# What a GerMN Domain-Containing Protein Asks of an Antibody

The target is a GerMN domain-containing protein from Clostridioides difficile.

Target sequence: MYSFDVDKTDLIENKVDLNKIDENTLFEELQKLKVVPESAKLNSFTTKDIDGVKTGILDVSSDFTKSNLGSDAETLMLDSVARTYIKNMNVEQIKITVDGSNYESGHIVLEEGDYLK

Starting antibody Fv, heavy chain (HC) and light chain (LC), each numbered sequentially: VH: DVQLQESGPSLVKPSQTLSLTCSVTGDSMKGQMISWIRKFPGNRLEYMGYVSFTELTSYNPSLKSRISITRDTSKNQYYLDLNSVTTEDTATYYCANGFLQYWGQGTLVTVSA VL: DIVLTQSPATLSVTPGNSVSLSCRASQSVRNNLHWYQQKSHESPRLLIKFASQSVSGIPSRFSGSGSGTDFTLSINSVETEDFGMYFCQQDYYSPNTFGGGTKLEIK

Here is the predicted structure of the unmutated complex.
């Protein structure tokens, strides 16, 4: 599990013992770590091969974008989420969408070709 | 205590690509979120862009067609490429961590024929 | 882009007196406003983060206040090592932007 520290501009690895490791338990643990807003929901997680790269497509609810972070801190939050799923879900990169559309929070816009590695 | 140092040419000709390296040393060796900033003559600062821990990039729209920020985590180095430079790109270039707490010493790049 | 307007452009002060530097944002940046000092031939130095939070190693005579669009850096009892350029910076909206700076000089 990865969380972030704004004061140090760093990702922090957290070793957490989970009885079951899947897309939902990871999402819930990220909420416990305050990386992801508690009001957010995971709509789906699917895997797809894009140009030979195993990709996790993480679709989240709109409350995911309402962390009240500035643009740079929100980037660290996205890094934490992506690194958590890459480490635990056997994928090489992550694409994050919001209710099926490209990620847009009012501070950060990810385009169709933007992947987190 | 992260330490950053810029390196690269001090003189670049117009229309060429300006290429700079930021070398990072210090405790947190898992990679960094690195920003590039430049200071023009006359003390105006411009934020150029960043590369994140997952290689997400964000660029100042004024530079988007010309700028590339990349990294090599095995060398703990971060790169700035600015294409098609003009004399207006003459500035002191800094790299800094993502929240601009630690800055390199800066390197003056002059664009002149 | 968020425009940060700093005033005054130049501020002359006798050491021992206190000063306030202004930064006004073109729209709310909440608390995502940071203050830097830059002396001649040096890199910028972070003084205050998130409008009012102290930074380790920075003298306590530096303090910040404000939120939203109006921000102030205060220097209580200015010392001779304090003169130089002061910049505000926001990171709430992309791209990050800097103010035009205030030059603090000895009177």
């Amino acid at each position: 599990m990865y969380s972030f520290d704004v004061d140090k501009t760093d990702l922090i690895e957290n070793k957490v013992d989970l009885n079951k490791i899947d897309e939902n338990t990871l999402f819930e643990e990220l909420q416990k770590l305050k990386v992801v807003p508690e009001s957010a929901k995971l709509n789906s997680f699917t895997t797809k091969d894009i140009d030979g790269v195993k990709t996790g497509i993480l679709d989240v609810s709109s409350d995911f974008t309402k962390s009240n972070l500035g643009s740079d801190a929100e980037t660290l939050m996205l890094d934490s989420v992506a690194r958590t799923y890459i480490k635990n879900m056997n994928v090489e990169q992550i694409k994050i969408t919001v209710d099926g559309s490209n990620y847009e929070s009012g501070h950060i816009v990810l385009e169709e070709g933007d992947y987190l590695k | 205590d992260v330490q950053l140092q810029e390196s690269g040419p001090s003189l670049v000709k117009p229309s060429q690509t300006l290429s700079l390296t930021c070398s990072v040393t210090g405790d947190s060796m898992k990679g960094q979120m690195i920003s590039w900033i430049r200071k023009f003559p006359g003390n105006r600062l411009e934020y150029m862009g960043y590369v994140s821990f997952t290689e997400l990039t964000s660029y100042n729209p004024s530079l988007k067609s010309r700028i590339s920020i990349t990294r090599d985590t095995s060398k703990n180095q971060y790169y700035l490429d600015l294409n098609s430079v003009t004399t207006e790109d003459t500035a002191t270039y800094y790299c800094a961590n993502g929240f601009l707490q630690y800055w390199g010493q800066g390197t003056l790049v002059t664009v002149s024929a | 882009d968020i425009v940060l307007t700093q005033s005054p452009a130049t501020l002359s002060v006798t050491p021992g007196n206190s000063v306030s530097l202004s930064c006004r944002a073109s729209q709310s940046v909440r608390n995502n406003l940071h203050w830097y000092q830059q002396k001649s031939h040096e890199s910028p130095r972070l003084l205050i983060k998130f409008a009012s939070q102290s930074v380790s190693g920075i003298p306590s005579r530096f303090s910040g206040s404000g939120s939203g669009t109006d921000f102030t850096l205060s220097i209580n009892s200015v010392e001779t090592e304090d003169f130089g350029m002061y910049f505000c910076q926001q990171d709430y909206y992309s791209p990050n932007t800097f103010g035009g700076g205030t030059k603090l000089e000895i009177k």

Nothing here is measured: the structures are computer models, and every effect on binding is a computed prediction read from the modelled interface.

## The light-chain loops and the tip of CDR-H2

Q: LC N32 sits in CDR-L1. What does the substitution LC N32->K do?

A: Predicted binding is reduced, so N32 stays. In the starting design, N32 only grazes the target's G70. The lysine that replaces it is longer and positively charged, yet it makes no more than a glancing contact with the target's L69. Contacts this faint do not explain the loss.

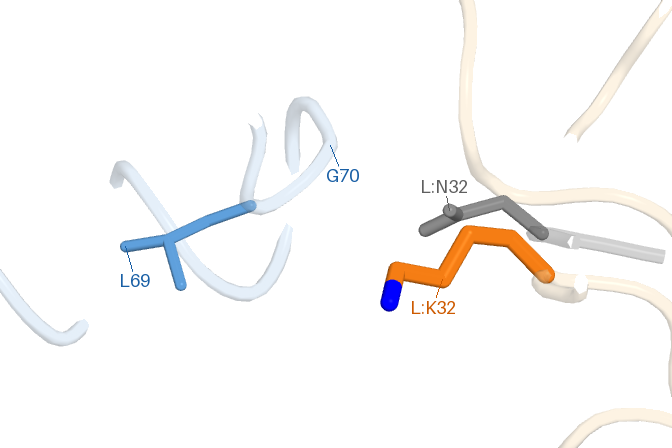
Close-up of LC N32->K beside the target's L69 and G70, with the old side chain in gray, the new one in orange and the target's residues in blue. The close-ups each come from a single predicted structure, whose polar contacts are dashed; only those that persist from model to model count as bonds in the text.

Q: HC T54 lies in CDR-H2. What follows from HC T54->Y, which puts a large aromatic ring there?

A: The modelled interaction gets much weaker, and T54 is kept. The threonine is busy: its side chain and its backbone both hydrogen-bond to the target's D79, its backbone pairs with that of K117, and it packs against D79, L116 and K117. For the tyrosine, the model gives no placement that can be trusted, so its contacts cannot be compared. The ring's bulk may be hard to fit where a small side chain sat.

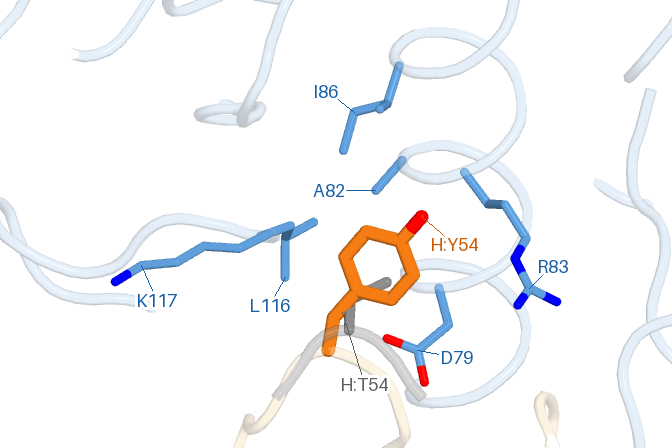
Close-up of HC T54->Y with the target's D79, A82, R83, I86, L116 and K117.

Q: LC Y92 is in CDR-L3. How does the design respond to LC Y92->S, which trades a ring for a small hydroxyl side chain?

A: This variant is predicted to bind more weakly, so the working design keeps Y92. The tyrosine packs against the target's G70 and H107, and its backbone hydrogen-bonds to S71 and H107. With serine, only the backbone bond to H107 remains. The likely reason is size: serine is too small to replace the surface that the ring covers.

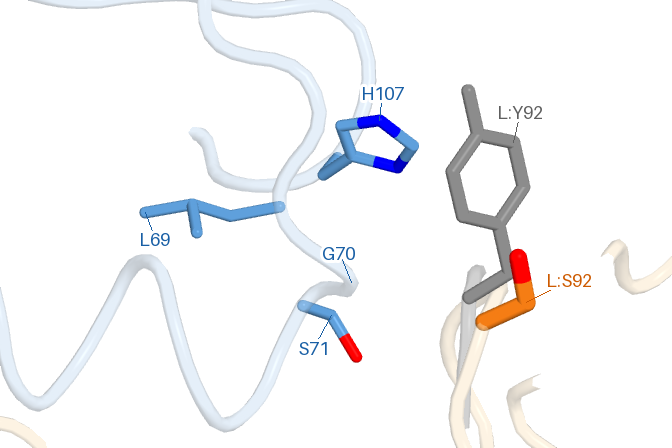
Close-up of LC Y92->S with the target's L69, G70, S71 and H107.

Q: Two of these positions now change together, as HC T54->S / LC Y92->W. What is the combined effect?

A: Predicted binding is reduced, and neither substitution is carried forward. HC S54 keeps its hydrogen bonds to the target's D79 and K117 but packs only against L116. LC W92 reaches more of the target, touching N68, L69, G70 and H107, yet its backbone no longer pairs with S71. Nearby, HC F53 stops packing against T9 and D10 and gives up its backbone bond to R83, while HC M29 picks up Y2 and L11. The drop may reflect those lost contacts, but the pair cannot be split into separate effects.

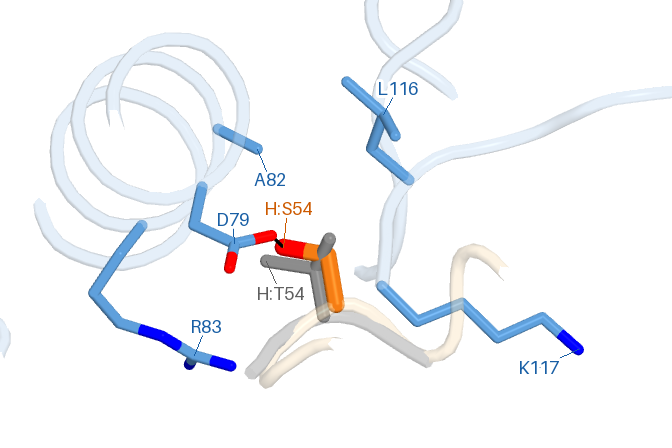
Close-up of HC T54->S with the target's D79, A82, R83, L116 and K117.

## The centre of CDR-H2 and the tip of CDR-H3

Q: HC F53 neighbours T54 in CDR-H2. What does HC F53->R do, replacing a greasy ring with a long, positively charged chain?

A: The predicted loss is large, and F53 stays. The phenylalanine packs against the target's T9, D10, L11, L76 and D79, and its backbone hydrogen-bonds to D79 and R83. The arginine gains a salt bridge with D10 but otherwise touches only L11 and R83, and both backbone bonds disappear. One new charge pair probably does not repay so much lost nonpolar packing.

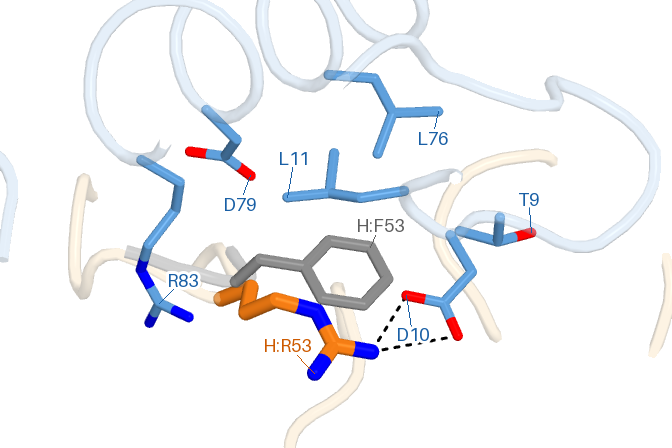
Close-up of HC F53->R with the target's T9, D10, L11, L76, D79 and R83.

Q: Back at HC T54, what happens with HC T54->M, a longer and more flexible nonpolar side chain?

A: The modelled interaction gets weaker, so threonine remains. Methionine actually touches more of the target, adding A82 and R83 to D79, L116 and K117. It keeps the backbone pairing with K117 but loses both hydrogen bonds to D79. Its side chain has no hydroxyl to offer D79, which is a plausible reason why the extra packing does not pay.

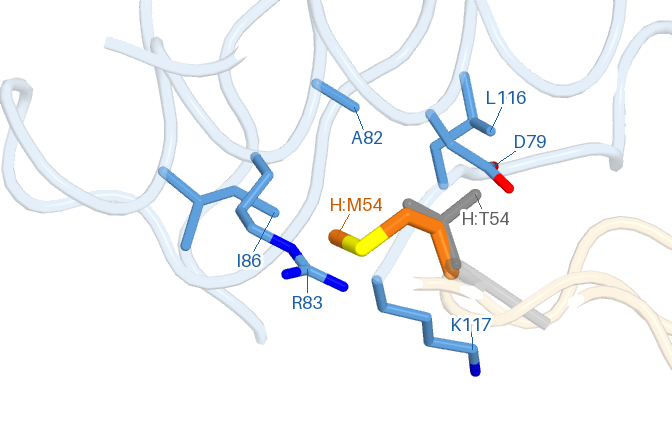
Close-up of HC T54->M with the target's D79, A82, R83, I86, L116 and K117.

Q: HC F99 is in CDR-H3. Does a larger aromatic ring, HC F99->W, change the outlook?

A: This variant is predicted to bind more weakly, and F99 is retained. The puzzle is that tryptophan packs against the same target residues as phenylalanine, namely V6, T9, D72, A73 and L76, and even adds a backbone hydrogen bond to T9. The visible cost lies elsewhere: LC K49 loses its salt bridge with the target's D7. That may contribute, but the contacts at position 99 itself do not account for the result.

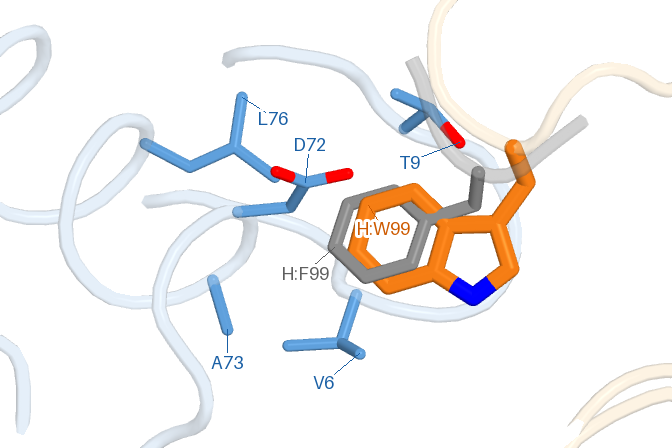
Close-up of HC F99->W with the target's V6, T9, D72, A73 and L76.

## CDR-L3 and the edges of the site

Q: LC D91 is in CDR-L3, close to the target's D72. What does LC D91->N do, keeping the shape but removing the charge?

A: Predicted binding is improved, and N91 joins the working design. The aspartate places its negative charge near that of the target's D72. Asparagine is almost the same size, still packs against D72 and keeps the backbone pairing with S71, but now it also hydrogen-bonds to D72. Repulsion between like charges has probably been exchanged for a favourable polar contact.

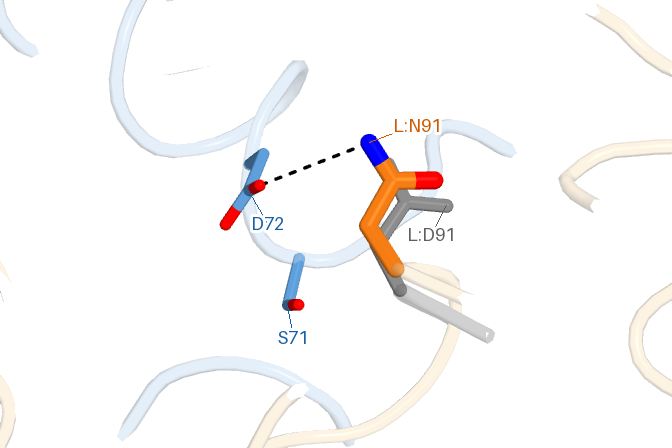
Close-up of LC D91->N with the target's S71 and D72.

Q: HC E55 sits in CDR-H2 near the target's K117. What comes of HC E55->Q, which also removes a negative charge?

A: Predicted binding is essentially unchanged, and E55 stays. Both the glutamate and the glutamine make only slight contact with K117. With so little touching the target in either case, there is probably not much for the substitution to alter.

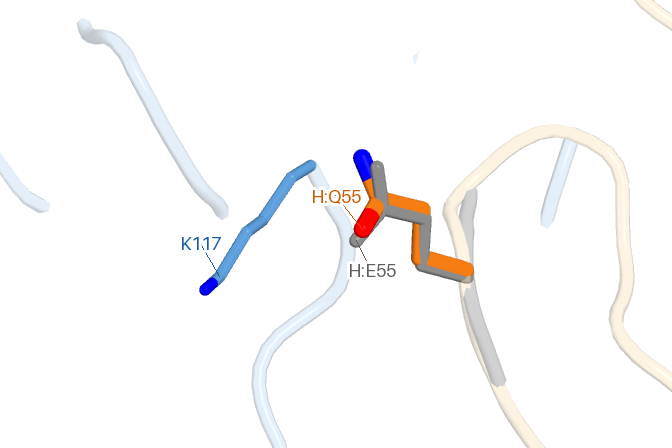
Close-up of HC E55->Q with the target's K117.

Q: LC N96, also in CDR-L3, hydrogen-bonds to the target's D72. What if it is shortened, as LC N96->S?

A: The prediction barely moves, so the working design keeps N96. Serine makes no lasting contact with the target, and the hydrogen bond to D72 is gone. That bond therefore seems to add little, perhaps because LC N91 already offers D72 a polar partner.

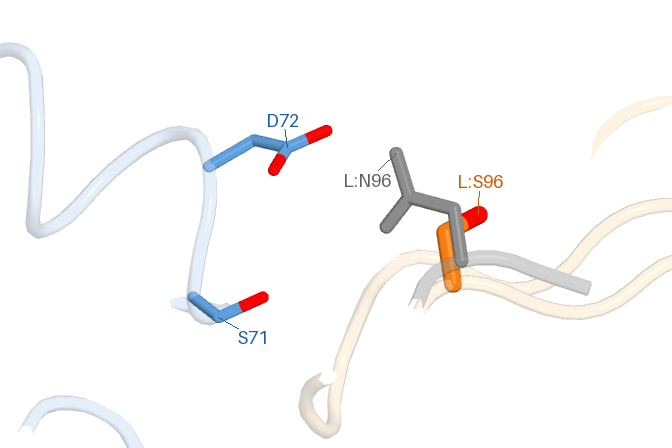
Close-up of LC N96->S with the target's S71 and D72.

Q: LC R30 in CDR-L1 packs against the target's N68. What happens when most of the side chain is removed, as LC R30->A?

A: The modelled interaction holds about level, and R30 is left in place. Alanine is too short to keep hold of N68 and makes no lasting contact of its own. The arginine's reach to N68 appears to be worth little in the prediction.

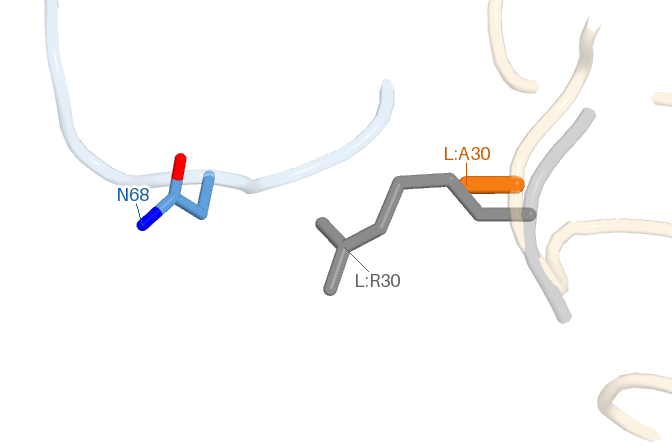
Close-up of LC R30->A with the target's N68.

## Paired changes across the two chains

Q: HC G98 in CDR-H3 and LC N91 in CDR-L3 both lie near the target's D72. What does HC G98->R / LC N91->Y do?

A: The variant is predicted to bind far more weakly, and both residues revert. HC R98 forms a salt bridge with the target's D72 and packs against T9 and D72, where glycine made only slight contact. LC Y91, however, loses the hydrogen bond to D72 and part of the backbone pairing with S71. HC F99 also comes away from A73 and L76, and HC K30 loses its backbone bond to R83. Two bulky side chains may disturb this crowded area, though which one matters more is unknown.

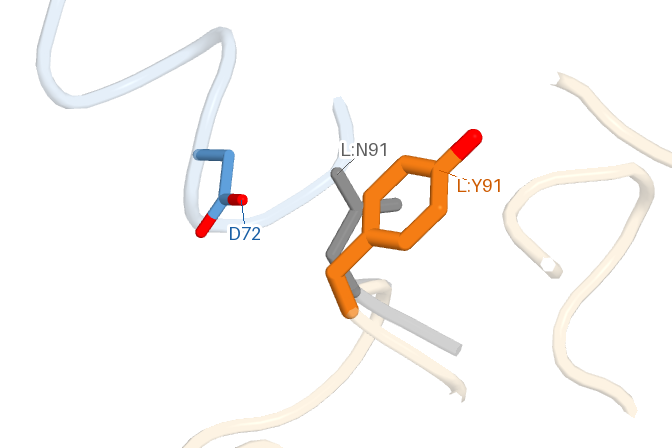
Close-up of LC N91->Y with the target's D72.

Q: HC Y50 in CDR-H2 and LC Y93 in CDR-L3 are both tyrosines at the interface. What is the effect of HC Y50->W / LC Y93->L?

A: Predicted binding falls sharply, so both tyrosines stay. HC W50 still packs against the target's T75 but no longer hydrogen-bonds to it. LC L93 keeps its contact with H107. Beyond the edited positions, HC M33 loses L76 and the backbone of LC Y92 loses H107. The missing bond to T75 may be part of the cost, but the two substitutions were never separated.

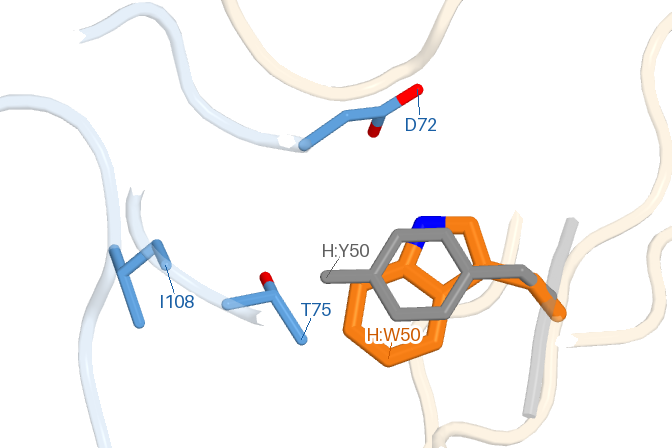
Close-up of HC Y50->W with the target's D72, T75 and I108.

## The nonpolar middle of CDR-H2 and CDR-H1

Q: HC L56 is in CDR-H2, facing the target's L110 and L116. What does HC L56->I do, with the same atoms in a different branching pattern?

A: The variant is predicted to bind more tightly, and I56 is carried forward alongside LC N91. Isoleucine keeps L116, lets go of L110 and gains T75 and L78. The side chain of HC Q101 also gains a hydrogen bond to the backbone of the target's D7. Since size and polarity are unchanged, the likely reason is that isoleucine's shape suits this nonpolar patch better.

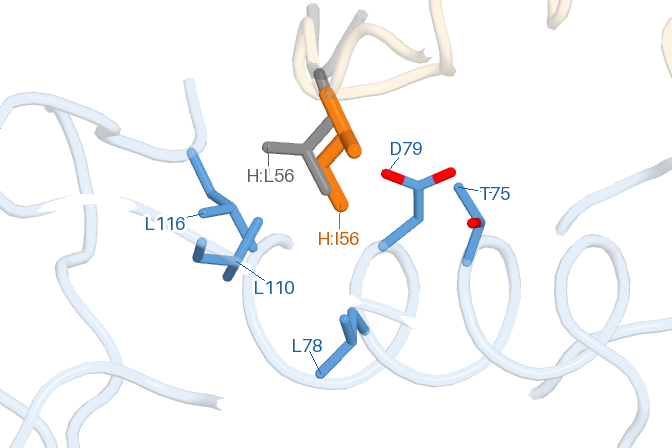
Close-up of HC L56->I with the target's T75, L78, D79, L110 and L116.

Q: CDR-H1 holds HC M29 and HC M33. What happens with HC M29->S / HC M33->W?

A: Predicted binding is improved again, and both substitutions enter the working design. Position 29 has no lasting contact with the target before or after. At position 33, tryptophan packs against the same residues as methionine: T9, D72, T75 and L76. Around it, HC T54 now packs against R83 and HC Q101 against K8, while HC F99 loses L76. A broad, rigid ring may fill the space at position 33 better than a flexible chain, but the pair was tried only together.

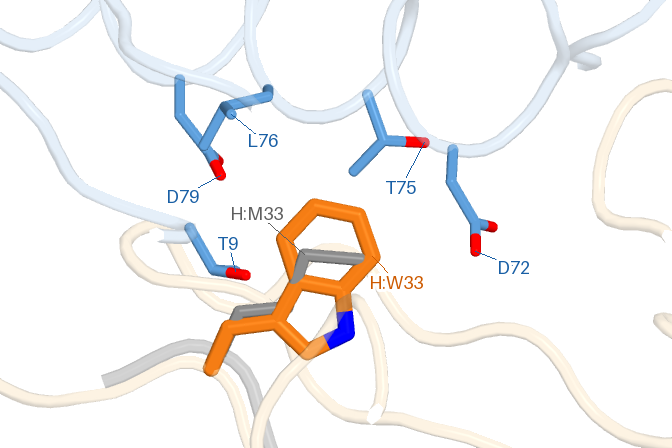
Close-up of HC M33->W with the target's T9, D72, T75, L76 and D79.

Q: HC F53 is tested once more, now with LC N96, as HC F53->Y / LC N96->G. Where does this leave the design?

A: Predicted binding is about the same, so neither substitution is adopted. HC Y53 gains a hydrogen bond to the target's D10 and keeps L11, L76, D79 and both backbone bonds, but stops packing against T9 and D10. LC G96 has no side chain to reach D72. Small exchanges occur elsewhere, including the loss of HC Q101's bond to D7. Tyrosine keeps the aromatic ring, which may be why this position tolerates it far better than arginine.

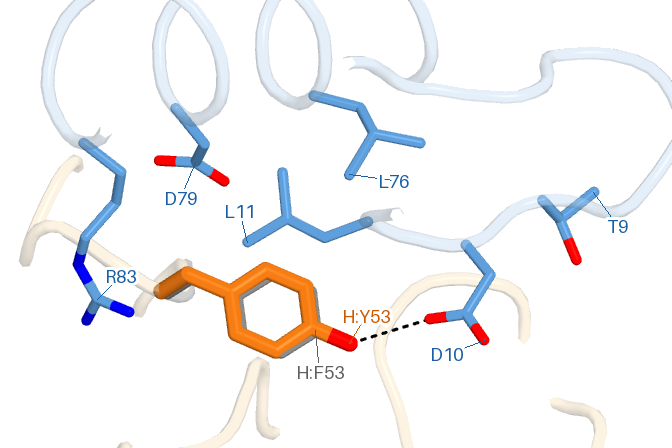
Close-up of HC F53->Y with the target's T9, D10, L11, L76, D79 and R83.

## The whole interface

The best design overall carries four substitutions: HC M29->S, HC M33->W, HC L56->I and LC D91->N. Its predicted binding is far better than that of the starting antibody, and the model places its interface with confidence.

Final design, HC and LC: VH: DVQLQESGPSLVKPSQTLSLTCSVTGDSSKGQWISWIRKFPGNRLEYMGYVSFTEITSYNPSLKSRISITRDTSKNQYYLDLNSVTTEDTATYYCANGFLQYWGQGTLVTVSA VL: DIVLTQSPATLSVTPGNSVSLSCRASQSVRNNLHWYQQKSHESPRLLIKFASQSVSGIPSRFSGSGSGTDFTLSINSVETEDFGMYFCQQNYYSPNTFGGGTKLEIK

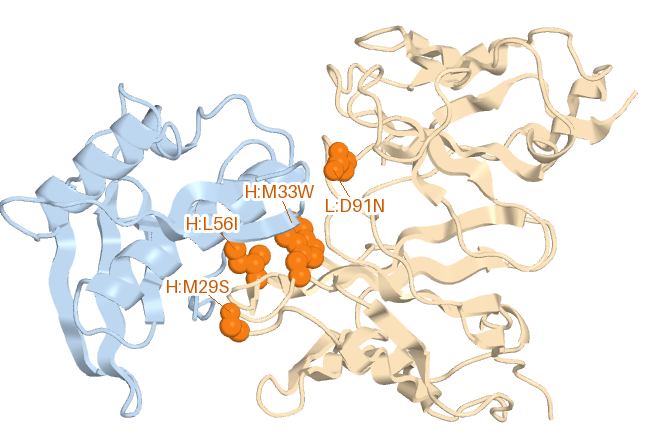
The whole final complex, with the target in pale blue, the binder in pale orange and the side chains that differ from the start shown as orange spheres.

## What this target wants from a binder

The predictions favor a heavy chain that covers the target's nonpolar surface with well-shaped side chains. HC 53 wants an aromatic ring over L11 and L76: phenylalanine serves well, tyrosine looks equivalent in a paired test, and arginine is costly. HC 56 favors isoleucine over leucine. HC 33 appears to favor tryptophan, although that gain came together with a change at HC 29. At HC 99, phenylalanine is preferred to tryptophan, so a bigger ring is not automatically better.

HC 54 calls for a small side chain that can both hydrogen-bond to D79 and pack beside L116 and K117. Threonine does this. Tyrosine and methionine are both predicted to be worse, and serine did not help in its one paired test. Tyrosine at HC 50, bonded to T75, is also worth keeping, with the caution that its replacement was tested only alongside another.

On the light chain, LC 91 wants a neutral polar side chain facing D72. Asparagine is favored over aspartate, and tyrosine appeared only in a pair that did badly. LC 92 wants a ring against G70 and H107: serine is too little, while tryptophan's own effect remains unclear. LC 30, LC 96 and HC 55 look tolerant, so they offer room for change but little predicted gain so far.

Two habits are best avoided. One is placing a negative charge beside D72. The other is trusting a new salt bridge to pay for disrupted packing: arginine at HC 53 gained one and still lost heavily, and the pair containing arginine at HC 98 did the same.